Side-chain swaps in an antibody against 6-carboxy-5,6,7,8-tetrahydropterin synthase

Target, from a Deltaproteobacteria bacterium: MIWLTVRFSFEAAHERPEGPQRCRNLHGHGYKLFVTVGGDGGDPLEPDGVRRIVEAHVLRALHNRNLNEILPDVSLEGVTRWIWGRLRGKIPCLWEIRLFETPDVCIAYRGEGDGGNPTAGLTPPAPTIPSTPQG

Starting antibody Fv: VH: EVQLQQSGPELVKPGASVKMSCKASGYTDDDLYIHWVKQKPGQGLEWIGFIDVPVGGAKYNEKFKGKATLTSDKSSSTAYMELSSLTSKDSAVYYCARTRRPLSEDSYWGQGTTLTVSS VL: DVLMTQTPLSLPVSLGDQASISCRSSQSLVRSGGDNNLEWYLQKPGQSPKLLIYKASNRESGVPDRFSGSGSGTDFTLKISRVEAEDLGVYYCFQGLRLRGTFGGGTKLEIK

Computed backbone of the complex, before any changes:
Amino acid sequence: MIWLTVRFSFEAAHERPEGPQRCRNLHGHGYKLFVTVGGDGGDPLEPDGVRRIVEAHVLRALHNRNLNEILPDVSLEGVTRWIWGRLRGKIPCLWEIRLFETPDVCIAYRGEGDGGNPTAGLTPPAPTIPSTPQG
Amino acid sequence: EVQLQQSGPELVKPGASVKMSCKASGYTDDDLYIHWVKQKPGQGLEWIGFIDVPVGGAKYNEKFKGKATLTSDKSSSTAYMELSSLTSKDSAVYYCARTRRPLSEDSYWGQGTTLTVSS
Amino acid sequence: DVLMTQTPLSLPVSLGDQASISCRSSQSLVRSGGDNNLEWYLQKPGQSPKLLIYKASNRESGVPDRFSGSGSGTDFTLKISRVEAEDLGVYYCFQGLRLRGTFGGGTKLEIK
């Protein structure tokens, strides 16, 4: 069983009017998005195919944008669910997405209960962050 | 041709709940945000909220929090609105609409659903 | 919450007159891309609302060129250069900034 993970980065801004005063102003994040596909269904999708779909349906919409004008919930969970909704049905064997808002915090989402993840009981290896070469 | 088809008129008693529907047909665009709008007889338009049909995420006018609940069924491209604890003040025509927004240039309105709340 | 104020509430005109309807918002409606998030709708008696103008000044397909929208930020105007009988109804401005909508109170355009 083979899983493929493709990593993406995008910059976006948001504000949280109900949050602390310093978070009520527009501020930006460098998001890291990991998209994992495979491992029990049909033909594997190549990395370039995953890349084209994510760029067309996620990055074009979110990169360099004010998220408050695009999504109903601009929290990390809200952005993650929105991304899943845009990729489900377009990427064969979509297994999981992980979204980092900061280096320390991510949300993983596997489409629980929506019928889009036939391998929800299986746990693919966690995505690894490329190592810095040791000198 | 894009169409929004709303469910038929409702006559209900005070204290009950009602659930009405809005089905989109004519295309399968991922960006299906459905807005709900109230109009009492002889009065203006009042925005209730919207739902992102593929995701189920919704946003509400504060006046309707606790009164209206928006849900969706992605597989049938249908948005639902449930109104609870009905009173005569809820008697109105309710429209669903796909209004213009950053991800869509289209604007389409349903035919409206008439709700009458009477004892 | 963004408040939308329309004036006048009622606008009696003769056929062929110019009509002007004002909409003022409590906050700027400019989006991050520079567009104004303001729309104008017409609701004729017994009908659903119909979009006339989007992004403050762009006419929707099929809308006659006698309708024009202008303004930016917080102050917006809809003009009808020569009113025809088919233009009767209630006009609403609408904003949807940050995916939270607000309608103006409406302006009834009526003959005489």

The site includes a helix-and-loop stretch from Arg65 to Pro72, nearby Glu15, and a largely basic patch from Arg81 to Lys90. Antibody residues are marked HC (heavy chain) or LC (light chain), numbered sequentially along each chain; unmarked residues are the target's. All structures and outcomes here are predictions, not laboratory measurements.

Variant 1. What do HC Y33L and HC P54A do? HC Tyr33 hydrogen-bonds to Trp82 and the Ile70 backbone, while HC Pro54 grazes Gly85 and Arg86. Result: Computed binding is about level with the start, which remains the running best. Neither new residue keeps a steady contact, and HC Asp31 and HC Asp52 lose their salt bridges to Arg86. The contacts do not explain why this costs so little.

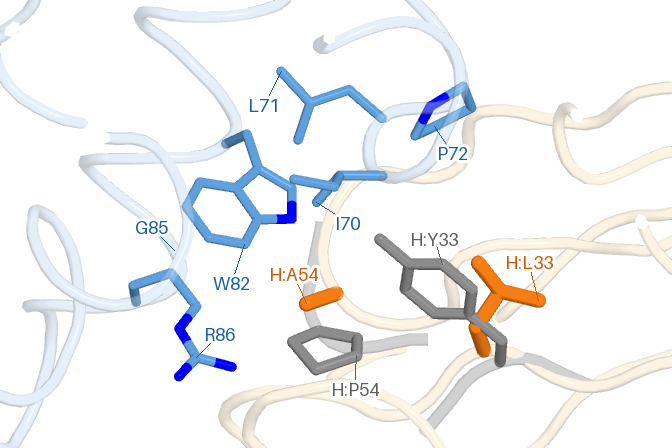
HC Y33L and HC P54A near Ile70, Trp82, Gly85 and Arg86, with old side chains gray, new ones orange and target residues blue. Only one of the repeated predictions is pictured each time, with dashes for its possible hydrogen bonds; only those that persist from model to model count as bonds in the text.

Variant 2. How do LC R31Y and LC R98F fare? LC Arg31 rests against Glu69; LC Arg98 lies on Asn68 and forms a salt bridge with Glu15. Result: Predicted affinity falls sharply, and both swaps are dropped. No reliable pose emerges. Replacing two positive charges with aromatic rings probably suits these glutamates poorly, though either swap could be responsible.

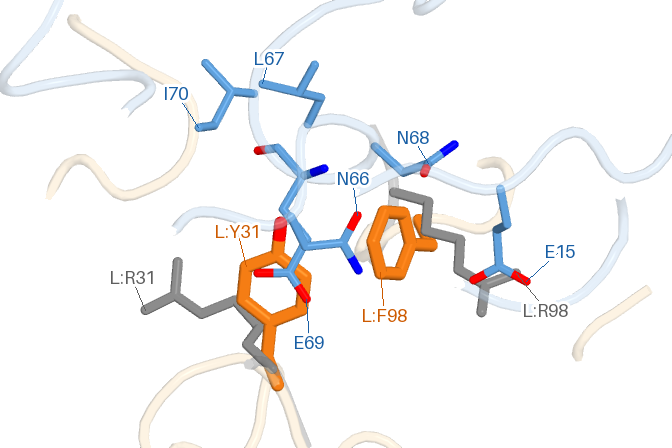
LC R31Y and LC R98F, overlaid on the earlier pose, near Glu15, Asn68 and Glu69.

Variant 3. What follows from HC D30E and LC L99I? HC Asp30 pairs with Lys90, and LC Leu99 nestles against Glu69, Ile70, Leu71 and Pro72. Result: A large predicted loss leaves the running best in place. The complex cannot be modelled with confidence. Both swaps preserve chemical character, so the longer acid or the earlier branch in isoleucine may be a poor geometric fit.

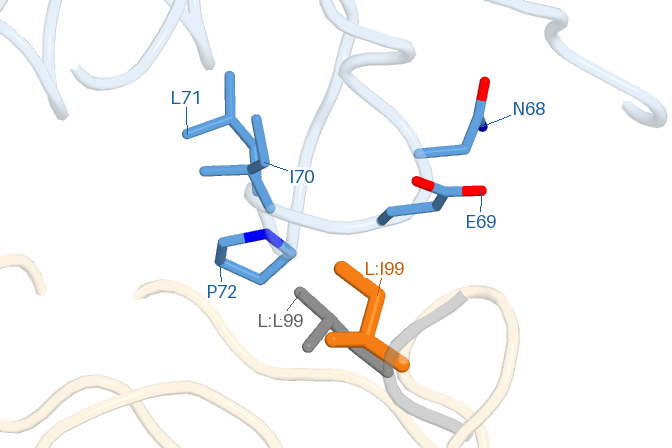
LC L99I beside the stretch from Asn68 to Pro72.

Variant 4. Does HC R101P matter? HC Arg101, in CDR-H3, has no lasting contact with the target. Result: The variant outperforms the start in silico and becomes the running best. The proline just brushes Ile70, and HC Asp52 gains a hydrogen bond to Trp82. Proline may stiffen the loop, and removing a positive charge may help near the basic patch.

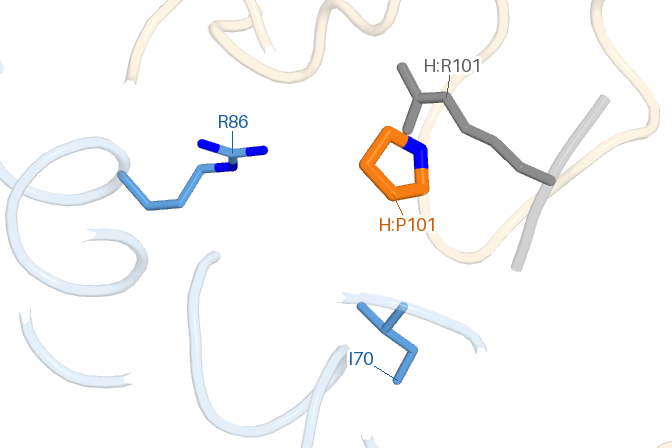
HC R101P near Ile70 and Arg86, with the old binder overlaid on the new pose.

Variant 5. What comes of HC A58S with LC G33N? HC Ala58 grazes Pro72, and LC Gly33 makes no steady contact. Result: Computed binding goes up, and both swaps carry forward. HC Ser58 still only grazes Pro72, but LC Asn33 packs against Arg65 and LC Ser32 gains a hydrogen bond to the Asn66 backbone. HC Val55 loses its packing on Trp82, as does LC Arg98 on Glu15. The wider CDR-L1 contact is a plausible cause, although neither swap is tested alone.

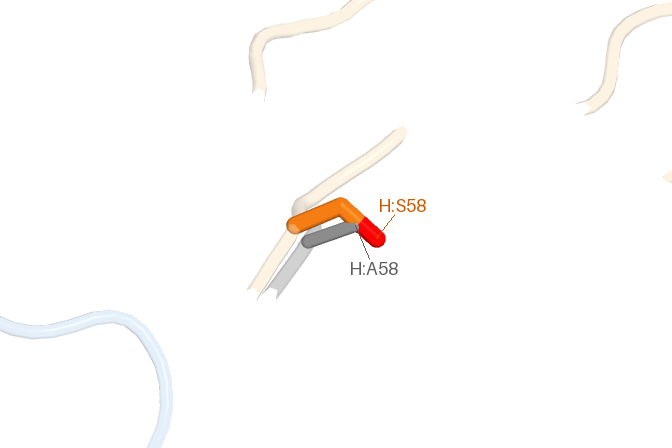
HC A58S, with no target residue near enough to draw.

Variant 6. How does the design respond to HC L32F and HC P54A? HC Leu32 has no steady partner, while HC Pro54 now sits against Gly85. Result: The pair brings a predicted gain and joins the running best. HC Phe32 lightly touches Arg86, HC Ala54 keeps the Gly85 contact, and the HC Asp31 backbone gains a hydrogen bond to Arg86. Together the swaps may settle the loops against this helix.

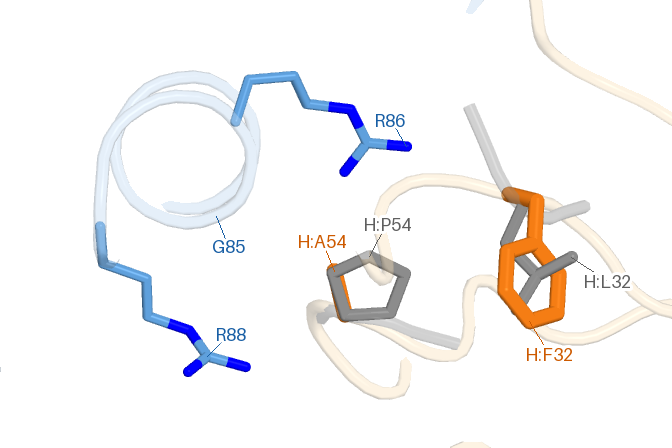
HC L32F and HC P54A near Gly85, Arg86 and Arg88.

Variant 7. What happens with HC F50I and HC D52N? HC Phe50 lies against Pro72, and HC Asp52 forms a salt bridge with Arg86. Result: The variant badly underperforms in silico and is discarded. HC Ile50 loses Pro72, and HC Asn52 merely skims Trp82. HC Tyr33 picks up Pro72, and HC Asp31 trades its Lys90 salt bridge for one with Arg86. These shifts apparently cannot replace the aromatic packing and the charge removed together.

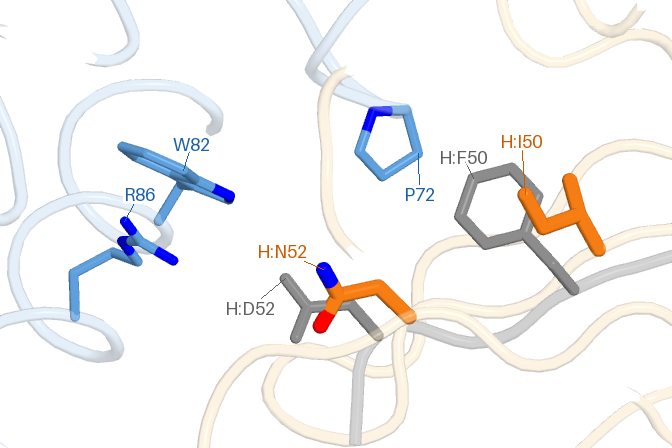
HC F50I and HC D52N near Pro72, Trp82 and Arg86.

Variant 8. What about HC S58V and LC S32R? HC Ser58 brushes Pro72, while LC Ser32 hydrogen-bonds to Glu69 through both backbone and side chain. Result: Predicted affinity falls, so the running best stands. HC Val58 adds no real contact, and LC Arg32 lies against Leu26 instead of holding Glu69. LC Arg31 and LC Arg98 form new bonds to Glu69, but these may not make up for the small serine's close fit.

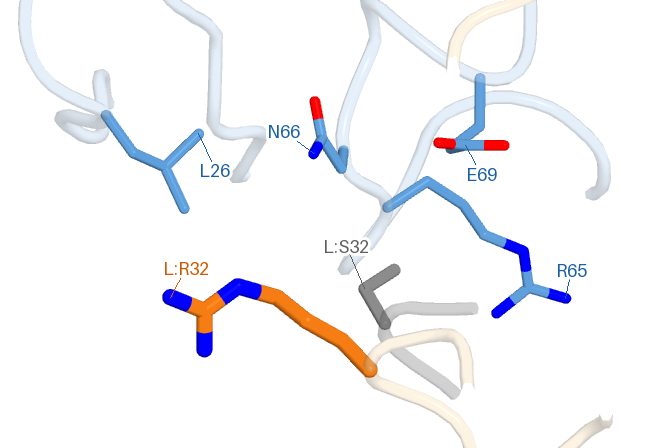
LC S32R among Leu26, Arg65, Asn66 and Glu69.

Variant 9. What does LC L99S do alone? The leucine, in CDR-L3, covers the stretch from Glu69 to Pro72. Result: Computed binding goes down, and leucine stays. LC Ser99 hydrogen-bonds to the backbone of Asn68, Glu69 and Ile70, but the packing is gone. Serine's bonds probably repay less than burying leucine does, since those backbone groups could also bond with water. Variant 3 hints that shape matters too.

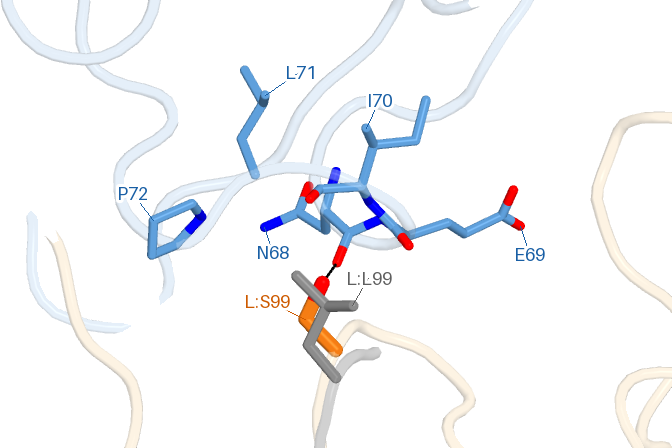
LC L99S beside Asn68, Glu69, Ile70, Leu71 and Pro72.

Variant 10. Where do HC D31R and HC A54P lead? HC Asp31 pairs with Lys90, packs against Arg86 and hydrogen-bonds to it through the backbone; HC Ala54 sits on Gly85. Result: This is a predicted loss, and neither swap is kept. HC Arg31 lies against His57 and Arg86 without either polar bond, while the restored proline still meets Gly85. A positive charge likely suits this basic patch poorly, though the proline may contribute.

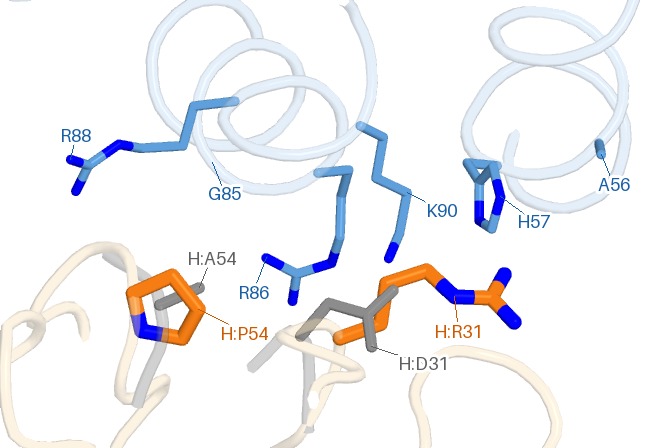
HC D31R and HC A54P near His57, Gly85, Arg86 and Lys90.

Variant 11. How do HC D52S and LC R31E compare? HC Asp52 pairs with Arg86, and LC Arg31 rests on Glu69. Result: Computed binding goes down steeply, leaving the running best unchanged. The pose shifts, HC Ser52 has no steady contact, and HC Asp31 loses its hold on Arg86. LC Glu31 forms a salt bridge with Arg65 but presses against the like-charged Glu69. As in variant 7, losing HC Asp52 is a suspect.

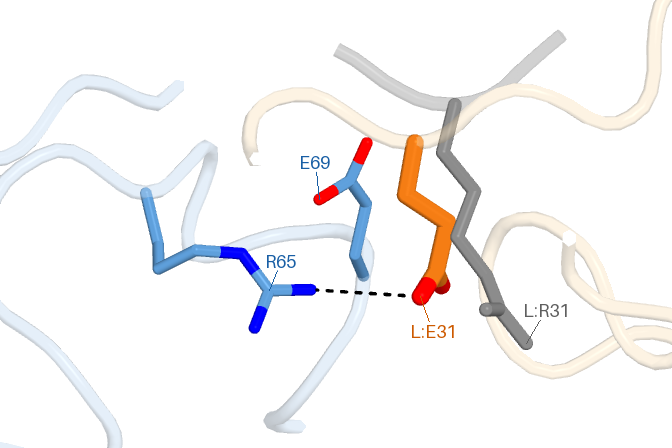
LC R31E near Arg65 and Glu69.

Variant 12. What is the effect of HC F32L and LC R31D? HC Phe32 skims Arg86, and LC Arg31 packs against Glu69. Result: Predicted affinity holds roughly steady, and the swaps are not adopted. HC Leu32 loses the light contact, while HC Asp31 exchanges its backbone bond to Arg86 for a salt bridge. LC Asp31 pairs with Arg65 but sits near Glu69, so attraction and repulsion may cancel. An acid seems tolerable here, which adds to the suspicion on HC D52S in variant 11.

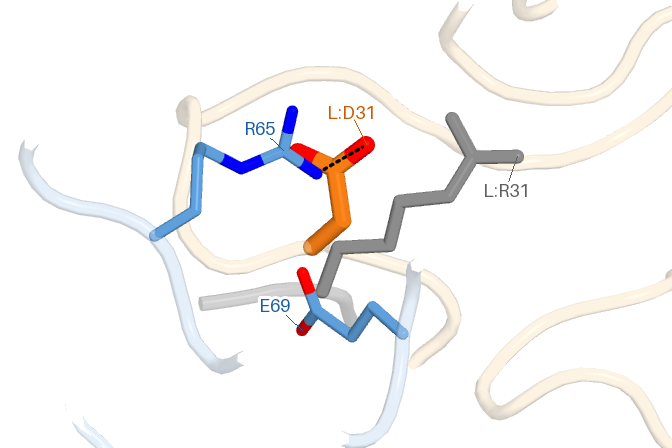
LC R31D near Arg65 and Glu69.

Variant 13. What do HC S58L and HC P101N change? HC Ser58 grazes Pro72, and HC Pro101 has no steady contact in the running best. Result: The predicted loss is large, and the pair is dropped. The new residues add no contacts, HC Pro102 leaves Ala61, and HC Asp31 loses its backbone bond to Arg86. Removing the proline may loosen CDR-H3, consistent with variant 4, though extra bulk at HC 58 could also hurt.

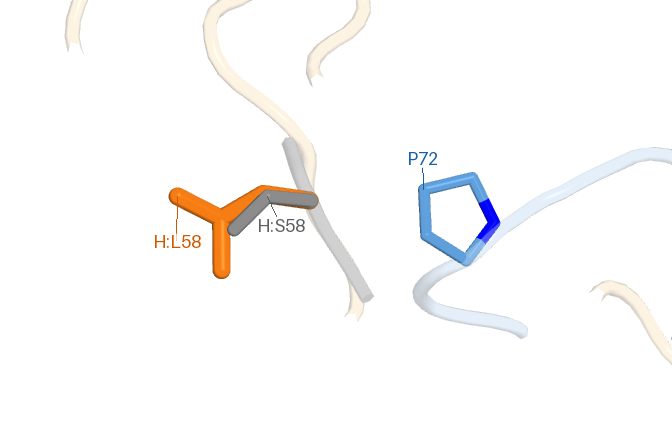
HC S58L near Pro72.

Variant 14. How do HC D31S and LC G96N perform? HC Asp31 holds Arg86 and forms a salt bridge with Lys90; LC Gly96 has no steady partner. Result: Predicted affinity rises, making this the running best. HC Ser31 packs against Arg86 and hydrogen-bonds to Lys90, so a neutral polar group seems sufficient. LC Asn96 makes no steady contact, LC Ser32 gains packing on Asn66, and HC Val55 leaves Arg81. The contacts do not clearly explain the gain or single out either swap.

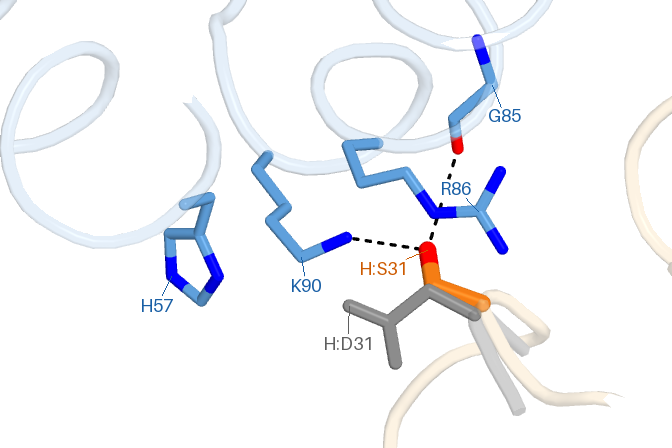
HC D31S near His57, Gly85, Arg86 and Lys90.

Variant 14 is the best overall, far outperforming the start in silico with a confidently modelled interface. It carries HC D31S, L32F, P54A, A58S and R101P, plus LC G33N and G96N.

Final antibody: VH: EVQLQQSGPELVKPGASVKMSCKASGYTDDSFYIHWVKQKPGQGLEWIGFIDVAVGGSKYNEKFKGKATLTSDKSSSTAYMELSSLTSKDSAVYYCARTRPPLSEDSYWGQGTTLTVSS VL: DVLMTQTPLSLPVSLGDQASISCRSSQSLVRSNGDNNLEWYLQKPGQSPKLLIYKASNRESGVPDRFSGSGSGTDFTLKISRVEAEDLGVYYCFQNLRLRGTFGGGTKLEIK

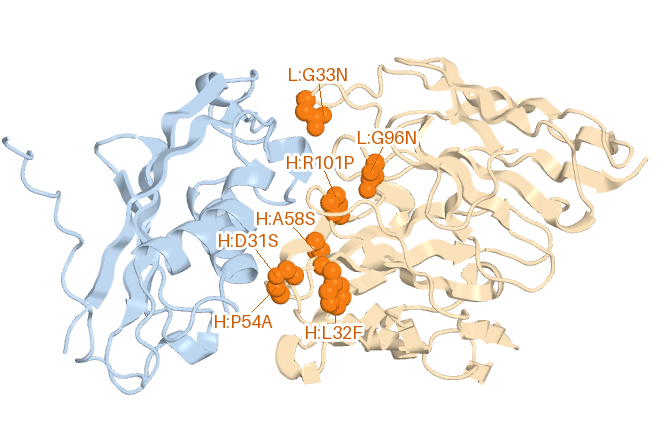
The final complex, with the target pale blue, the binder pale orange and the changed side chains as orange spheres.

What does this target want from a binder? On the basic patch, the predictions favor acids and small polar groups: HC Asp52 at Arg86, HC Asp29 and HC Ser31 at Lys90, and HC Asp30 at Arg88. Around Pro72 they favor hydrophobic packing from LC Leu99 and HC Phe50. Along Arg65 to Glu69 they favor compact polar residues, LC Ser32 and LC Asn33, with LC Arg98 reaching Glu15. Proline at HC 101 appears to help indirectly, while HC 33 and LC 31 show some tolerance.

The predictions argue against trading LC Leu99 for serine. With less certainty, because the swaps come in pairs, they also disfavor isoleucine there, neutralizing HC Asp52, aromatics replacing the LC arginines, arginine at HC 31 or LC 32, and larger hydrophobic side chains at HC 58.